The binder, a 74-residue miniprotein, covers a surface of the acyl-CoA thioester hydrolase YbgC from Oceanospirillales that comprises an exposed β-strand and the neighbouring helices and loops.

Target sequence: MADRVFNWPVRVYYEDTDAGGIVYYVNYLKFMERARTEYLRSLGFDQQALMHDGILFVVRNTAIEYLKPARLDDALDVTVSLSRRGRAGFDMVQSIWRDGEELCKSRVSIACVSANSLKPVGLPVNIRQAMLLSSQDAPSDA

Starting binder: MRVVIFEEDGRILLRVELDDGTRTTFVSPADFRRFVWQIVDFAERKGARDAIFRELLRNIEELRRAAEEFERAQ

All structures and changes in binding described here are computed, not measured. Each mutant is built on and compared with the reference, the best design up to that point. Residues belong to the binder unless assigned to the target.

## Mutant 1: P29K

P29, in the first helix, rests against target Y25 and Y66. What P29K produces is far weaker predicted binding. No reliable complex is obtained, perhaps because a long, charged lysine is a poor substitute for a compact ring against these tyrosines.

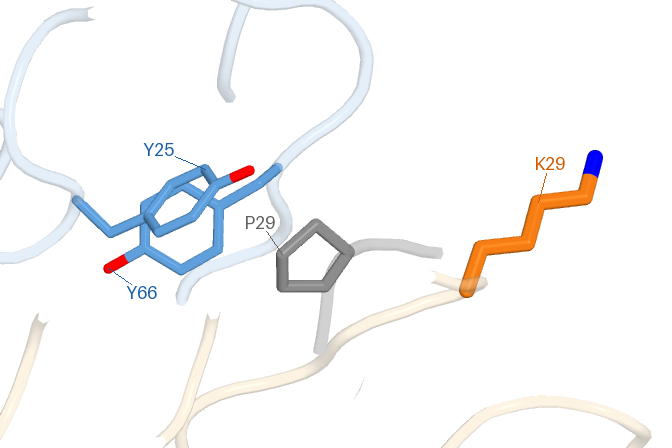
P29K laid onto the reference pose, with the old side chain gray, the new one orange and target Y25 and Y66 blue. Here and below, any dashes link polar atoms that lie close in one sampled model; the discussion ignores those that don't recur across predictions.

## Mutant 2: G21Y/F26M

In the third strand, G21 grazes target R60, while F26 lies against target L29, I64 and Y66. Our model suggests that G21Y/F26M severely hinders recognition of the target. The binder cannot be placed with confidence, and the effects of the two mutations cannot be separated.

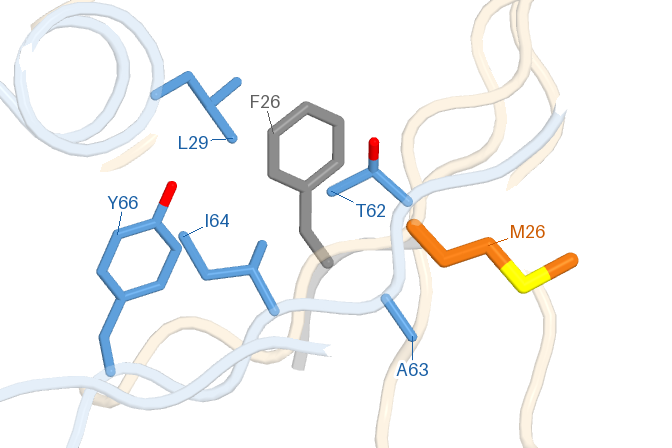
F26M with target L29, T62, A63, I64 and Y66.

## Mutant 3: R23V/V27L

Strand residue R23 forms backbone hydrogen bonds with target R60 and T62; loop residue V27 does so with target I64 and touches target E65. Set against the reference, R23V/V27L is predicted to bind far more weakly. No dependable binding mode emerges. Both new residues could make the same backbone bonds, so the cause is unclear.

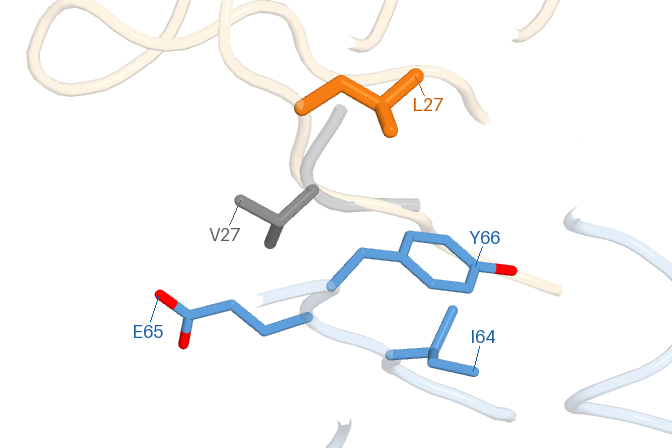
V27L with target I64, E65 and Y66.

## Mutant 4: F26V

Here F26V is examined, replacing the ring that meets target L29, I64 and Y66. Predicted binding is greatly diminished. The model finds no convincing complex; valine is probably too short to cover this hydrophobic patch.

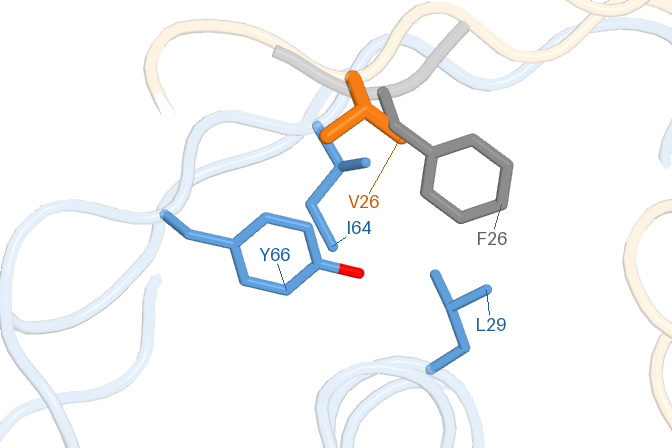
F26V with target L29, I64 and Y66.

## Mutant 5: K46F

K46, in the first helix, only brushes target E15. In this model, K46F appears to leave the binder far better at binding the target. F46 settles against target Y24, plausibly burying aromatic surface that lysine leaves exposed. The binder also shifts along the target strand: the R23 backbone pairs with target I64 instead of R60, and T24 moves from target T62 to target I64 and Y66. K46F is carried forward.

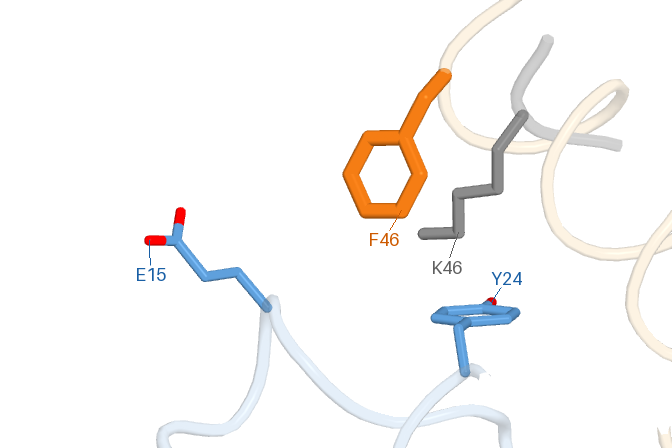
K46F with target E15 and Y24, the previous binder laid onto the new pose.

## Mutant 6: L13K/F42Y

L13, in the second strand, has no lasting target contact; F42, in the first helix, touches target Y24. The binder bearing L13K/F42Y outperforms the reference in predicted binding. K13 forms a salt bridge with target E65, although E8 now lies near that same negative charge. Y42 contacts target Y24 and V26 and hydrogen-bonds to target K30. Either new polar link could account for the gain, and both mutations are kept.

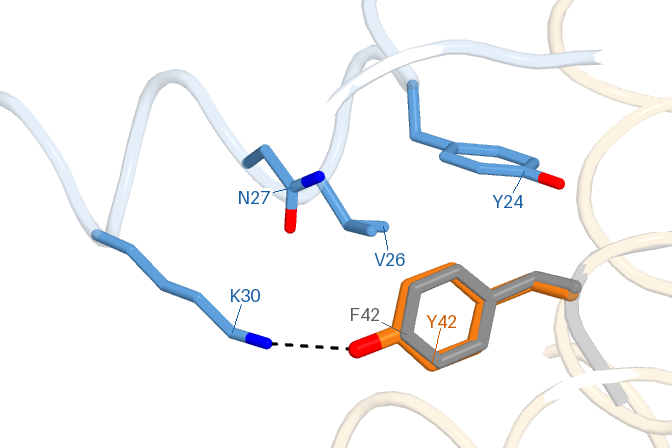
F42Y with target Y24, V26, N27 and K30.

## Mutant 7: T25V/R34E

Strand residue T25 pairs with the backbone of target I64 and Y66; helix residue R34 forms a salt bridge with target D18 and touches target I22. T25V/R34E produces weaker modelled binding. V25 preserves the pairing, but E34, now against target Y25, brings negative charge near target D18, and D31 loses its hydrogen bond to target Y25. Repulsion is a plausible cause, though neither mutation is tested alone.

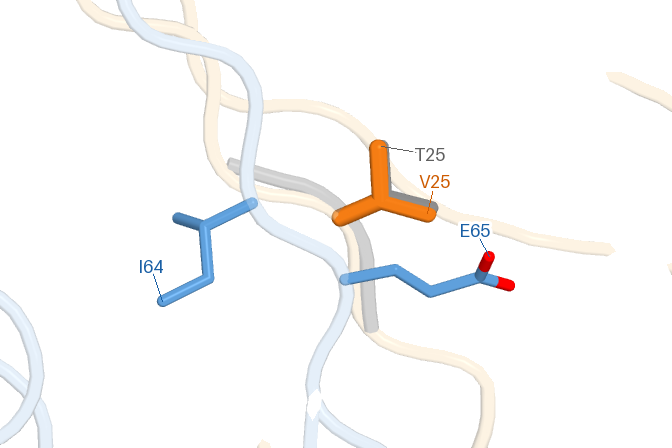
T25V with target I64 and E65.

## Mutant 8: R23H

R23 pairs with the backbone of target T62 and I64. Our model suggests that R23H has little effect on recognition. Histidine retains these bonds, which presumably depend little on the side chain, and G21 adds one to target T62. The reference stands.

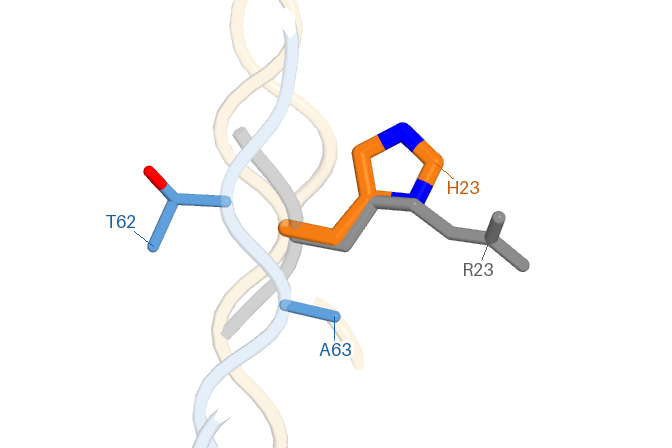
R23H with target T62 and A63.

## Mutant 9: D20W

Loop residue D20 makes marginal contact with target R60. Compared with the reference, D20W is expected to bind about equally well and is not adopted. G21 gains a backbone bond to target T62, but the tryptophan merely skims target R60 and N61, probably burying little surface.

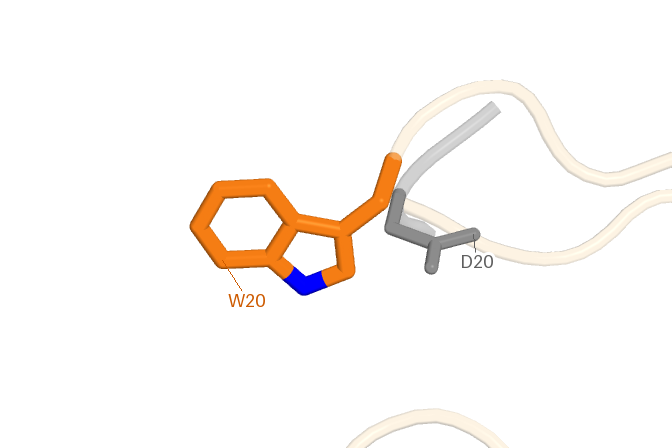
D20W, with no target residue near enough to be drawn.

## Mutant 10: T24M

Here T24M is examined, at a third-strand position facing target I64 and Y66. Predicted binding is enhanced. M24 keeps both partners, and R23 gains contact with target A63. The longer, nonpolar methionine likely fits this hydrophobic surface better than threonine does. T24M joins the reference.

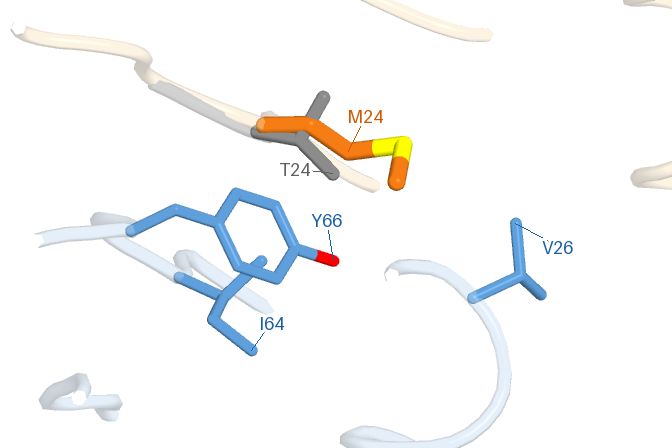
T24M with target V26, I64 and Y66.

## Mutant 11: F35I

F35, in the first helix, leans on target Y25. In this model, F35I appears to leave the binder far worse at binding. I35 still reaches that tyrosine, but the binder slips toward its starting alignment, with R23 pairing with target R60 and R11 replacing K13 at target E65. The phenyl ring may help hold the more favorable pose.

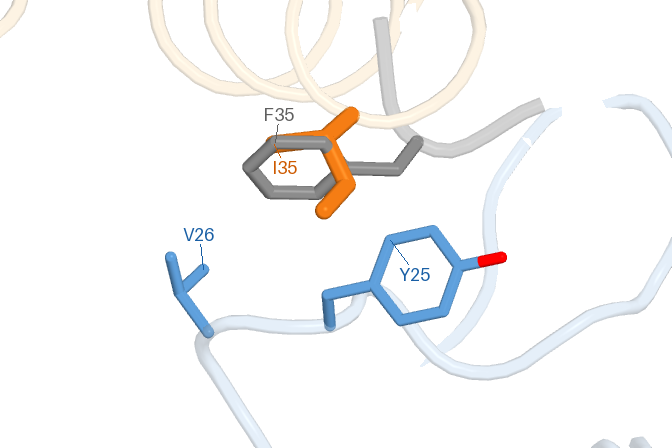
F35I with target Y25 and V26.

## Mutant 12: W37E

W37, also in the first helix, lies against target D18. The binder bearing W37E is predicted to perform like the reference, which is retained. E37 makes no persistent target contact, suggesting that the tryptophan contributes little.

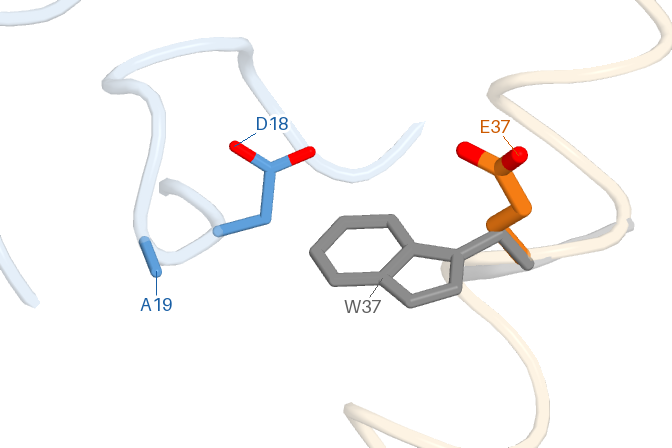
W37E with target D18 and A19.

## Mutant 13: F46Y

F46 sits against target Y24. What F46Y produces is essentially unaltered predicted binding, so F46 stays. Y46 only grazes target E15 and Y24, while D41 gains contacts with target D18 and A19, and R45 with target Y14. These may offset the looser ring contact.

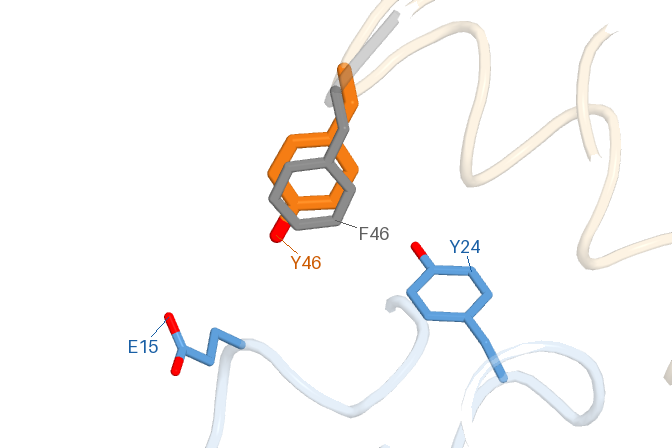
F46Y with target E15 and Y24.

## Mutant 14: F46V

F46V puts a small, branched side chain in place of the ring adjoining target Y24. Our model suggests that it strongly hinders recognition. V46 scarcely reaches that tyrosine, and F53 loses target V26, although Q38 and D41 gain contacts. With lysine and valine both far behind phenylalanine and tyrosine, position 46 seems to need an aromatic ring.

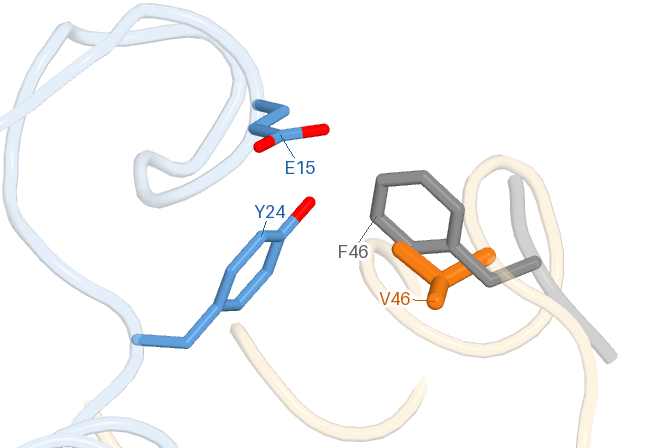
F46V with target E15 and Y24.

## Mutant 15: F26H/R45E

F26 now contacts target Y25 and Y66, while helix residue R45 hydrogen-bonds to target Y24 and the backbone of target T17. Against the reference, F26H/R45E is computed to bind far more weakly. H26 hydrogen-bonds to target Y66 but loses target Y25, E45 disengages, and the binder shifts, breaking the K13 salt bridge. Reduced packing, lost hydrogen bonds or both may be responsible.

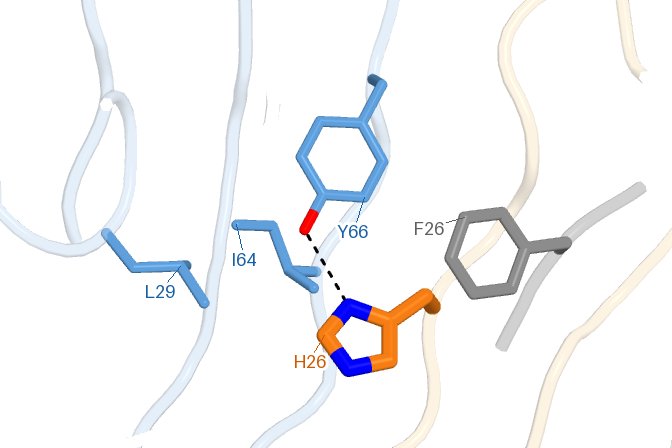
F26H with target L29, I64 and Y66, the previous binder laid onto the new pose.

## Mutant 16: D20A

Here D20A is examined, trimming the loop residue that brushes target R60. Predicted binding is practically unaffected, and D20 is kept. Alanine makes the same faint contact; G21 gains a backbone bond to target T62 while R34 loses target Y25. Tolerance of both alanine and tryptophan suggests a peripheral position.

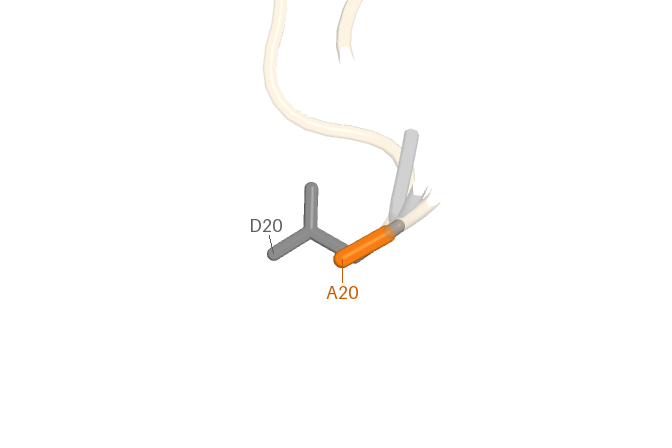
D20A, with no target residue near enough to be drawn.

## Mutant 17: F53I

F53, in the second helix, touches target V26. In this model, F53I appears to leave the binder no better or worse at binding. I53 maintains the contact and Y42 joins it, so an aliphatic side chain apparently suffices. The reference is unchanged.

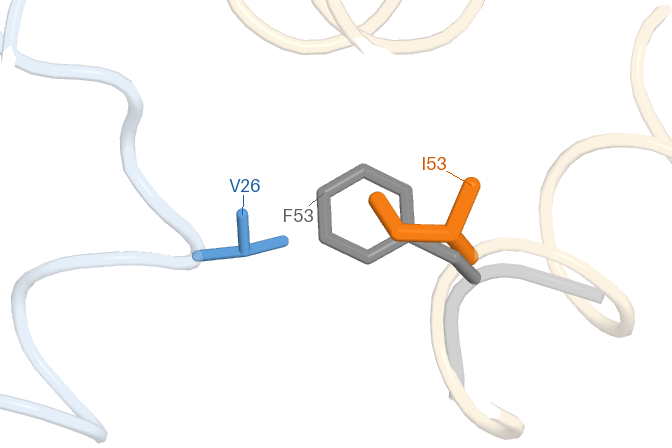
F53I with target V26.

## Design preferences

The best design is mutant 10, which carries L13K/T24M/F42Y/K46F. Its interface is modelled with confidence, and its predicted binding is far better than that of the starting binder.

Final binder: MRVVIFEEDGRIKLRVELDDGTRMTFVSPADFRRFVWQIVDYAERFGARDAIFRELLRNIEELRRAAEEFERAQ

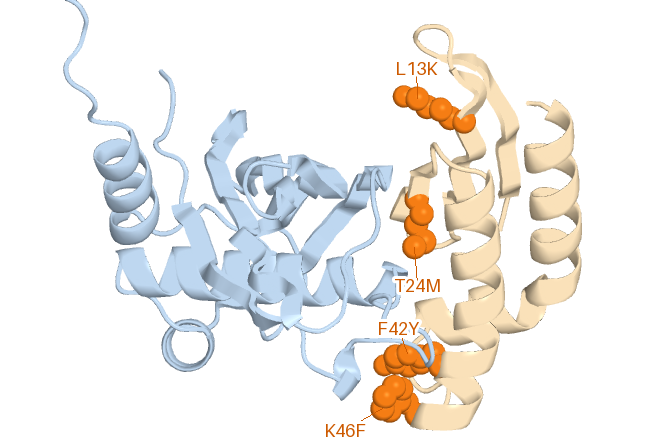
The final complex, with the target pale blue, the binder pale orange and side chains that differ from the start as orange spheres.

The predictions favor a binder strand whose backbone at positions 23 and 25 pairs with target T62, I64 and Y66, with a nonpolar methionine at 24. They also favor rings against the target's tyrosines: phenylalanine at 26 and 35 for target Y25, and phenylalanine or tyrosine at 46 near target Y24.

Polar partners surround this core: K13 for target E65, R34 and Q38 for target D18, Y42 for target K30, and D41 and R45 for target Y24. Their individual contributions are not isolated. Positions 20, 23, 37 and 53 tolerate the substitutions tried.

The predictions disfavor lysine at 29 or 46 and branched aliphatic replacements for the rings at 26, 35 and 46. Glutamate at 34 or 45, near the target's acidic loop, also appears best avoided, although that evidence comes only from double mutants.